The target is the branched-chain amino acid aminotransferase/4-amino-4-deoxychorismate lyase from Elizabethkingia.

Target sequence: MFRFIETIRIEDSQVFLADLHQARMDRVFSHYGKENPHLIKDYFVQQNHNEHGLYKWRIIYDLDGSISCQMVPYAVEIHNNFELVNGDHLEYSFKYENRDNINKLKASADAEAVIFYQNGMITDTSYSNLIFRKDNEWYTPETFLLNGVMRQHLLKSGKIKPLEISLKNIKEFSHFQMINAMIPFNTQEYPIALIQNLYSIRTLEI

Starting antibody Fv (heavy chain H: and light chain L:, each numbered sequentially; unprefixed residues are the target's): VH: EVQLVESGGGLVQPGGSLRLSCAASGFTFSTSYMHWVRQAPGKGLEWVAGIELIYGHTYYADSVKGRFTISADTSKNTAYLQMNSLRAEDTAVYYCAREDNNFDNYEYYWGQGTLVTVSS VL: DIQMTQSPSSLSASVGDRVTITCRASQDIGFNLAWYQQKPGKAPKLLISWASSLQSGVPSRFSGSGSGTDFTLTISSLQPEDFATYYCQQQQNFPYTFGQGTKVEIK

Folding the sequences together gives this model.
Amino acid sequence: MFRFIETIRIEDSQVFLADLHQARMDRVFSHYGKENPHLIKDYFVQQNHNEHGLYKWRIIYDLDGSISCQMVPYAVEIHNNFELVNGDHLEYSFKYENRDNINKLKASADAEAVIFYQNGMITDTSYSNLIFRKDNEWYTPETFLLNGVMRQHLLKSGKIKPLEISLKNIKEFSHFQMINAMIPFNTQEYPIALIQNLYSIRTLEI
Amino acid sequence: EVQLVESGGGLVQPGGSLRLSCAASGFTFSTSYMHWVRQAPGKGLEWVAGIELIYGHTYYADSVKGRFTISADTSKNTAYLQMNSLRAEDTAVYYCAREDNNFDNYEYYWGQGTLVTVSS
Amino acid sequence: DIQMTQSPSSLSASVGDRVTITCRASQDIGFNLAWYQQKPGKAPKLLISWASSLQSGVPSRFSGSGSGTDFTLTISSLQPEDFATYYCQQQQNFPYTFGQGTKVEIK
């Protein structure tokens, strides 16, 4: 039986992007021909948490109406280096609880964090979408493993623009950021040089 | 590689005090809890206390509330359990555990335990 | 506090047997249940988190199921190294209470 996750930012008792999280959960149920019995905001009222600080609100649910919620204090991890990793066979179109394939590829890399590419196109890290800076504009890969709620939010607000970003053109960008529900825009910029294999990776098949 | 090493156990008289330490290694900073769990001889596991490592919020079992204090020094990667007003029923092996909540992953590690004997 | 009741308190089984251990919570804990194995003189070892998520390095003969208040640990074909005491623990709310344990003994 498949289980799925929503990971929701809570900061000083404020729920962020609840409508996008609700919509993603609704799409999972709808994809399997089911009606979603859950309204996320109803579970927040029941959740014990401290009034101050940054928390990850983890919701695990299945398609049979079972659900659980847990609040965890959270701090954004800052990485010292990244590695481009071939993820041609990764499938992660929903936010599945089972992450074995992602975790296995992550474990095979030498760097602290990985950036996956599929068919030569940049997608996601192991737990976030990406945005890249060129000419004072921020661009997100048109290709993604998971269409994250922060990615959707920033596209709607016009803060980022979609672009084809590939092994061939990634070198043209100066900086990048990781973005997800817990990592909003402008949390941490990384110089492109932190991608250890940026200039040594083969691009012949692109 | 994650390792947890408890220390500070020993023999103490009722009403006495003892401080346990749990030295953690093999971590970078993470969103996690440190826990103390005890096991009296021939008995089951009892959760004793927890501390979350970002904001320092603490939690206690009713059996130890007011007598035990959990703390952490993140610069030393060490958690502590200050045990005051010890009773014979506090005699147990005390384990520390670390609960790591990586973004969408969950990991849990135990130390080897340290024996506390409270003899009347 | 949330109380956890394990059943049975002990059982005898042979190598190759299917073993089932149950755990009941006094209130709804969703999926927030862990299963541990403990051998004499050793620290507990996490087998399963979130009721059914098998930990890395744990043999696939172990499985967990349930949600809400009723949970089951299953060992599909008991091996010699599986003779141990098993504990459930709820992780919904502090205090993170344990069940009283189930000792699995050789028949």

All structures and binding outcomes here are computed predictions, not laboratory measurements.

Problem 1. The starting design is the first template. How does it fare with H:Thr31Met/L:Ile29Tyr/L:Phe31Thr, in CDR-H1 and CDR-L1?

Solution. The candidate underperforms in silico by a wide margin. L:Phe31 lies against Arg3, Ile60 and Ser66 through Ser68, whereas threonine keeps only Ser68, adding hydrogen bonds there. H:Met31 reaches Tyr74, and L:Tyr29 makes no lasting contact. Losing the ring's broad coverage probably hurts, though the mutations are not tested separately.

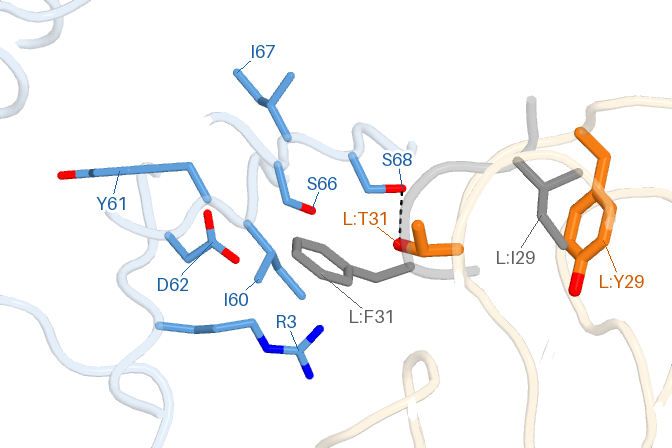
L:Phe31Thr and L:Ile29Tyr near Arg3, Ile60 and Ser68, with old side chains gray, new ones orange and target residues blue. Here and below, any dashes link polar atoms that lie close in one sampled model; only those that persist from model to model count as bonds in the text.

Problem 2. What follows from L:Ile29Met/L:Phe31Trp, both in CDR-L1?

Solution. This pair underperforms the template in silico. Tryptophan keeps the phenylalanine's partners and adds Tyr61 and Asp62. However, L:Met29 gives up a faint touch on Ser68, and L:Ser67 loses its hydrogen bond to Ser66. These small losses do not clearly explain the result.

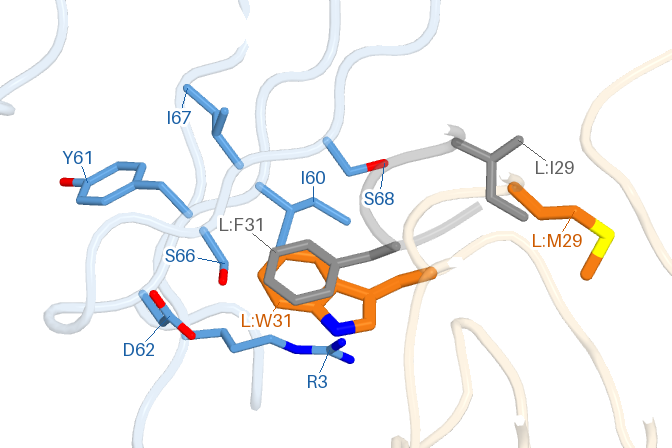
L:Phe31Trp and L:Ile29Met beside Ile60, Tyr61, Asp62 and Ser68.

Problem 3. How does H:Thr31Ile/H:Asp104Glu/L:Ser53Ile, spanning CDR-H1, CDR-H3 and CDR-L2, compare?

Solution. It underperforms severely in silico, and its placement on the target is unreliable. In the template, H:Thr31 grazes Ala75, H:Asp104 hydrogen-bonds to Thr7 and pairs with Lys95 and Arg99, and L:Ser53 hydrogen-bonds to Arg3 and Glu97. An isoleucine side chain cannot make those last bonds, but no single cause can be assigned.

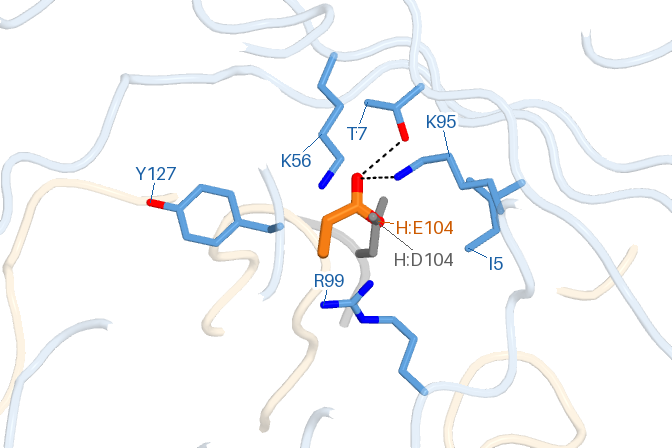
H:Asp104Glu with Thr7, Lys95 and Arg99.

Problem 4. What does H:Asn101Val/L:Phe31Asn, in CDR-H3 and CDR-L1, do?

Solution. In silico, the candidate underperforms badly, with no trustworthy binding mode. Valine cannot reproduce the hydrogen bond from H:Asn101 to Arg58, and a small amide is unlikely to cover Ile60 and its neighbors as the ring of L:Phe31 does. Either change could contribute.

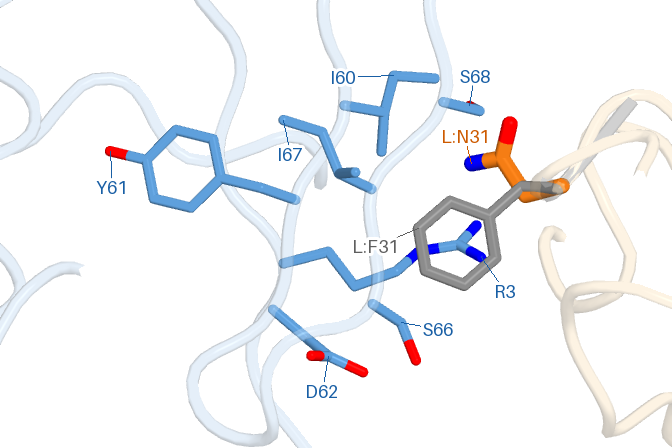
L:Phe31Asn, overlaid on the template's pose, near Arg3, Ile60 and Ser68.

Problem 5. Consider H:Glu52Leu/L:Ser52Glu, in CDR-H2 and CDR-L2. How does it rank?

Solution. It greatly underperforms in silico. L:Glu52 turns a hydrogen bond with Arg3 into a salt bridge, and H:Leu52 keeps Pro73 while adding the target's Tyr55. Nearby, though, H:Ile54 lets go of Pro73 and Tyr74, and H:Tyr55 also leaves Pro73. Disturbed CDR-H2 packing may outweigh the local gains.

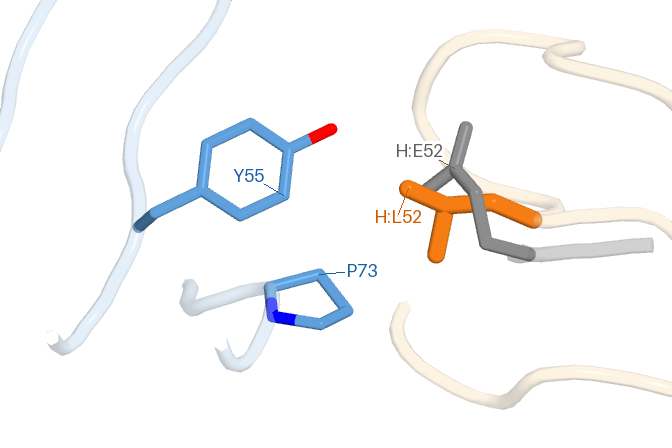
H:Glu52Leu next to the target's Tyr55 and Pro73.

Problem 6. What is the effect of H:Asn101His/H:Tyr106Asp, within CDR-H3?

Solution. The candidate outperforms in silico and becomes the template. H:Tyr106 had no stable partner, but aspartate forms salt bridges with Lys56 and Arg58. H:His101 trades the asparagine's bond to Arg58 for packing on Val72, which H:Tyr33 now joins. Matching the basic patch and covering the valine may both help.

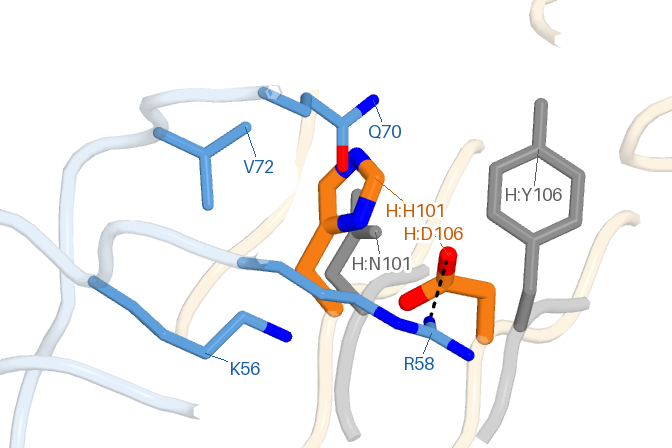
H:Asn101His and H:Tyr106Asp with Lys56, Arg58, Gln70 and Val72.

Problem 7. How does this template respond to H:Thr31Ile/H:Asp106His, in CDR-H1 and CDR-H3?

Solution. The two are about level in silico, and the template stays. Isoleucine rests on Tyr74 as threonine does. H:His106 loses the salt bridges, while H:His101 picks up hydrogen bonds to Lys56 and Arg58. That may compensate, so the aspartate does not appear indispensable.

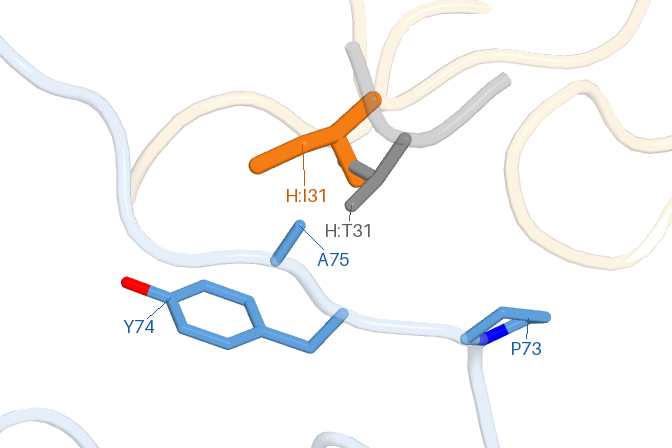
H:Thr31Ile alongside Pro73, Tyr74 and Ala75.

Problem 8. Where does H:Glu52Leu/H:His101Thr/L:Phe31Val, across CDR-H2, CDR-H3 and CDR-L1, land?

Solution. It underperforms sharply in silico, and the modelled complex is too uncertain to interpret. The replaced residues contact Pro73, Val72 and the Ile60 patch, respectively. Shrinking L:Phe31 again accompanies a large drop, but the leucine has also appeared in a poor candidate.

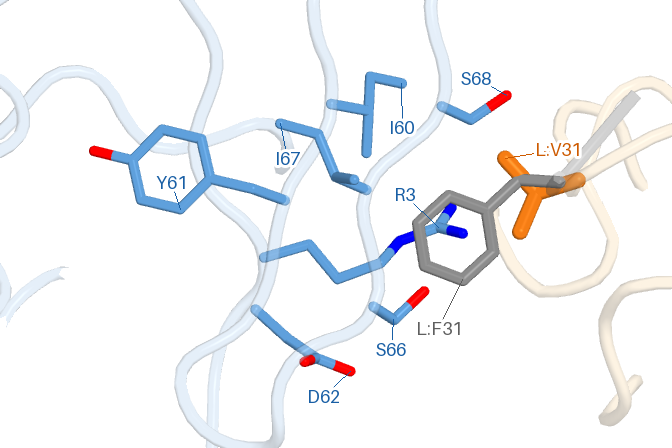
L:Phe31Val near Arg3, Ile60 and Ser66 through Ser68.

Problem 9. What comes of H:Asn102Gly/H:Phe103Tyr/L:Phe31Trp, in CDR-H3 and CDR-L1?

Solution. This set outperforms in silico and is carried forward. H:Gly102 preserves the backbone hydrogen bond to Lys56, which needs no side chain. H:Tyr103 loses Tyr74 but stays against Thr7, Tyr127 and Asn180 through Met182, adding a hydrogen bond to the Ala181 backbone. L:Trp31 again extends to Tyr61 and Asp62. Since it also appeared in Problem 2, its value may depend on the accompanying mutations.

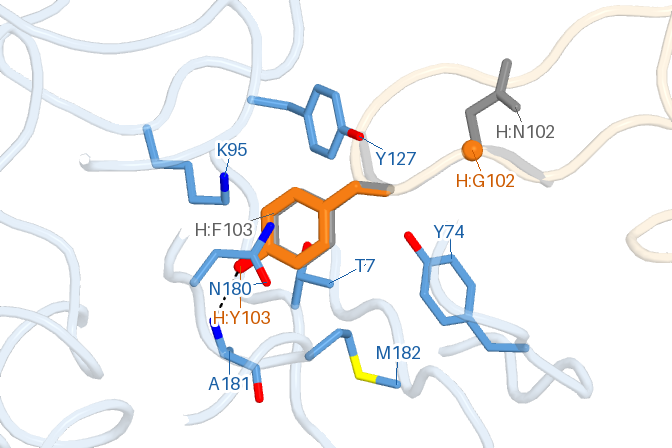
H:Phe103Tyr and H:Asn102Gly with Thr7, Tyr127, Ala181 and Met182.

Problem 10. How does H:Tyr103Phe/L:Ser49Ala, in CDR-H3 and the light framework, perform?

Solution. It roughly matches the template in silico and is not adopted. Phenylalanine keeps the same packing, losing the Ala181 bond while its backbone gains one to Arg58. Neither residue at L:49 engages the target steadily. The tyrosine hydroxyl therefore seems to add little.

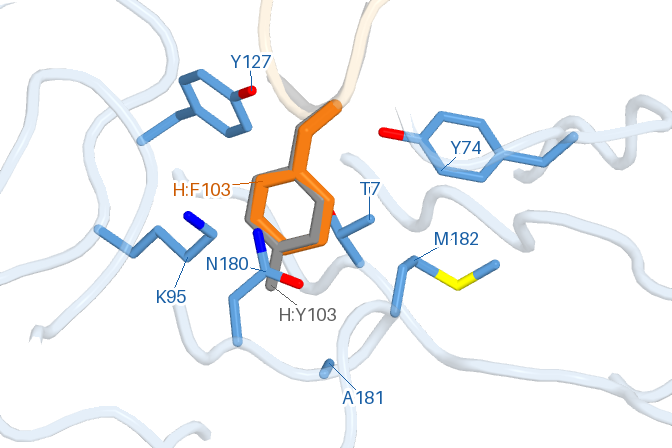
H:Tyr103Phe among Thr7, Tyr127, Ala181 and Met182.

Problem 11. What happens with H:Glu52Asn/H:Tyr103Thr, in CDR-H2 and CDR-H3?

Solution. The result underperforms in silico. H:Asn52 still meets Pro73. H:Thr103 retains Tyr127 and the backbone bond to Lys56 but loses Thr7 and Asn180 through Met182, and H:Asp104 no longer bonds to Thr7. Vacating the ring's site without a replacement anchor is a plausible cause.

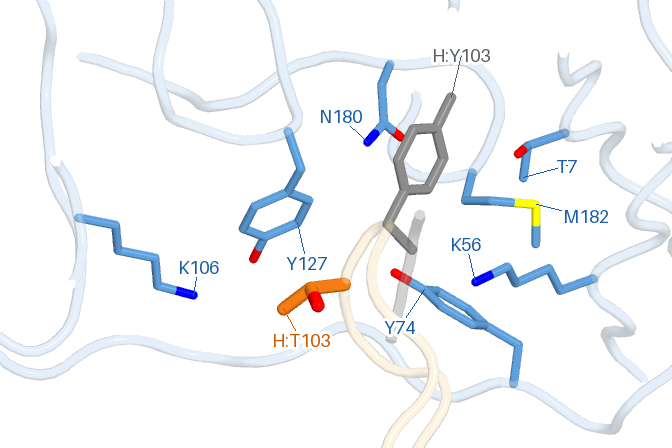
H:Tyr103Thr with Thr7, Lys56, Tyr127 and Met182.

Problem 12. How does the design take H:Ile54Trp/H:His101Trp, in CDR-H2 and CDR-H3?

Solution. It underperforms heavily in silico, and no dependable pose emerges. H:Ile54 normally lies along Pro73, Tyr74 and Ala75, with H:His101 on adjacent Val72. Bulky indoles may crowd this stretch, although the prediction cannot show where.

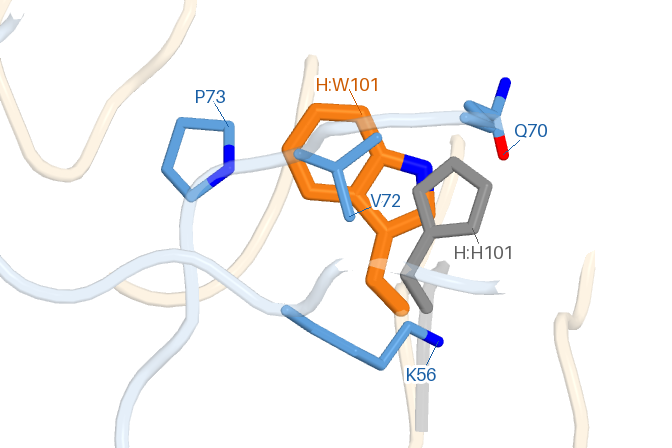
H:His101Trp near Lys56, Gln70, Val72 and Pro73.

Problem 13. What is predicted for H:Tyr103Asn/H:Asp104Glu, neighbors in CDR-H3?

Solution. The candidate approximately ties in silico, leaving the template in place. H:Asn103 gives up most of the ring's contacts, keeps Tyr127 and hydrogen-bonds to Tyr74 and Glu77. The longer H:Glu104 keeps Arg99 and exchanges Thr7 and Lys95 for a salt bridge to Lys106, a hydrogen bond to Ser126 and packing on Tyr127. This polar network apparently makes up for the ring.

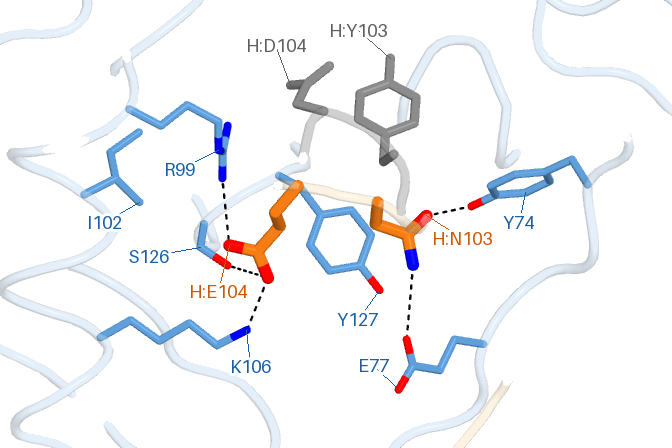
H:Tyr103Asn and H:Asp104Glu with Tyr74, Glu77, Arg99, Lys106 and Tyr127.

Problem 14. How does H:Tyr103Ile/L:Ser53Lys, in CDR-H3 and CDR-L2, measure up?

Solution. In silico, it underperforms the template. Isoleucine holds Tyr127 and Met182 and adds Tyr74 and Ile183, but loses Thr7, Asn180 and Ala181. L:Lys53 touches Glu97 without forming a salt bridge, and the serine's hydrogen bonds to Arg3 and Glu97 disappear. Either substitution could be responsible.

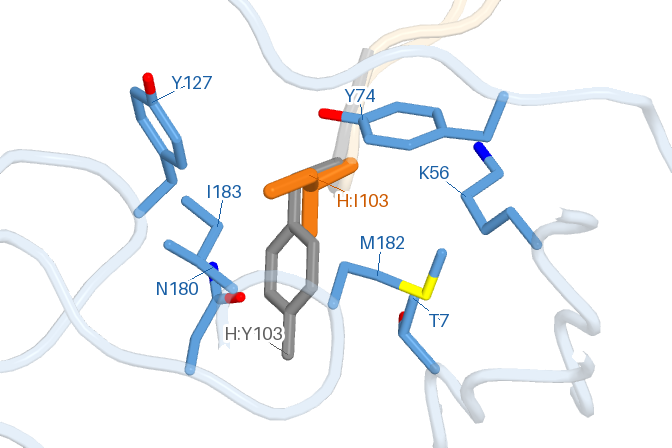
H:Tyr103Ile with Thr7, Tyr74, Tyr127, Met182 and Ile183.

Problem 15. What does H:Tyr55Arg/L:Gly30Ile, in CDR-H2 and CDR-L1, yield?

Solution. These mutations underperform in silico. Arginine keeps the target's Tyr55 and Pro73, but loses Gly53 and moves the hydrogen bond from the backbone of Leu54 to that of His52. L:Ile30 sits more firmly on Ser68. H:Tyr33 and H:Ile54 also shed contacts, suggesting that the heavy chain is less well seated.

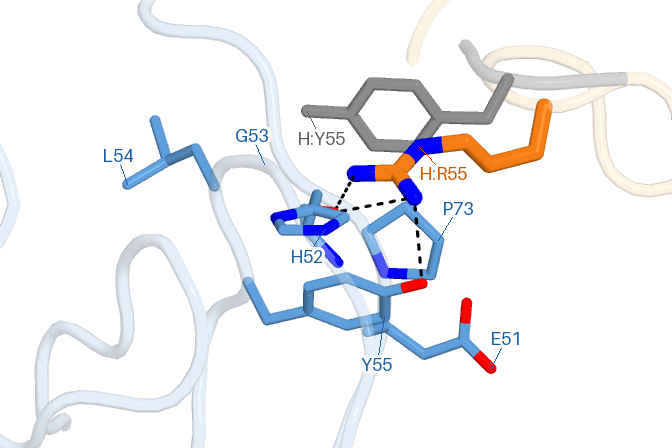
H:Tyr55Arg beside the target's His52, Gly53, Leu54, Tyr55 and Pro73.

Problem 16. What is the outcome of L:Asn32Leu/L:Gln91Phe, in CDR-L1 and CDR-L3?

Solution. The pair outperforms in silico and is kept. L:Gln91 has no persistent contact in the template, whereas phenylalanine packs against Gln70. L:Leu32 only brushes Cys69 and Gln70, much as asparagine brushed Ser68 and Cys69, but L:Trp50 gains Arg58 and Cys69. The nonpolar pair may tighten the fit over this strand.

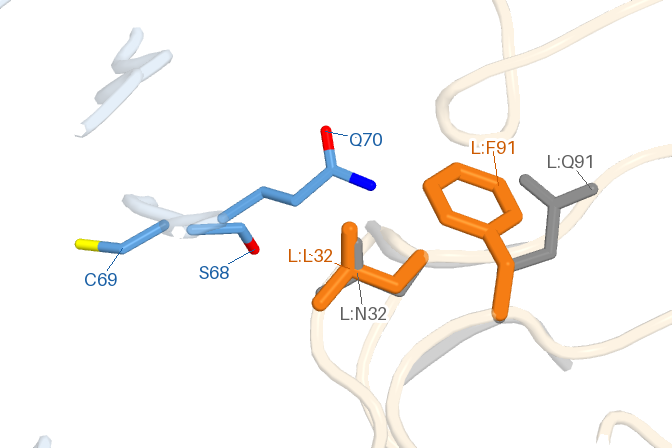
L:Asn32Leu and L:Gln91Phe with Ser68, Cys69 and Gln70.

The best design carries H:Asn101His/H:Asn102Gly/H:Phe103Tyr/H:Tyr106Asp and L:Phe31Trp/L:Asn32Leu/L:Gln91Phe. It far outperforms the starting design in silico, with a confidently predicted interface.

Final sequence: VH: EVQLVESGGGLVQPGGSLRLSCAASGFTFSTSYMHWVRQAPGKGLEWVAGIELIYGHTYYADSVKGRFTISADTSKNTAYLQMNSLRAEDTAVYYCAREDHGYDNDEYYWGQGTLVTVSS VL: DIQMTQSPSSLSASVGDRVTITCRASQDIGWLLAWYQQKPGKAPKLLISWASSLQSGVPSRFSGSGSGTDFTLTISSLQPEDFATYYCQQFQNFPYTFGQGTKVEIK

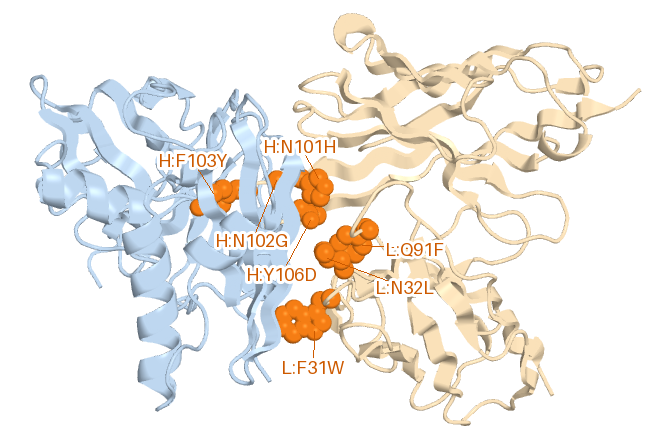
The final complex, with the target pale blue, the binder pale orange and side chains that differ from the start as orange spheres.

The predictions favor aromatic coverage of the target's strands by the light chain: a large ring at L:31 over Arg3, Ile60 and Ser66 through Ser68, L:Trp50 across Arg58 and Gln70, and L:Phe91 on Gln70, introduced together with L:Leu32. Every candidate with a small residue at L:31 falls far behind. The serines at L:52 and L:53 supply hydrogen bonds around Arg3 and Glu97, and no candidate replacing either keeps pace.

In CDR-H3, the predictions favor histidine at H:101 against Val72, backbone bonds to Lys56, and an acid at H:104 facing Arg99. Aspartate at H:106 complements Lys56 and Arg58 but appears replaceable. Tyrosine or phenylalanine suits H:103, against Tyr127 and Met182. Asparagine holds level there when paired with H:Glu104, while candidates with threonine or isoleucine decline.

Along Pro73 through Ala75 and the target's Tyr55, the predictions favor retaining H:Glu52, H:Ile54 and H:Tyr55. They also argue against changing L:Ile29 or putting valine, threonine or tryptophan at H:101. Because every candidate combines mutations, these preferences remain inferences about individual residues.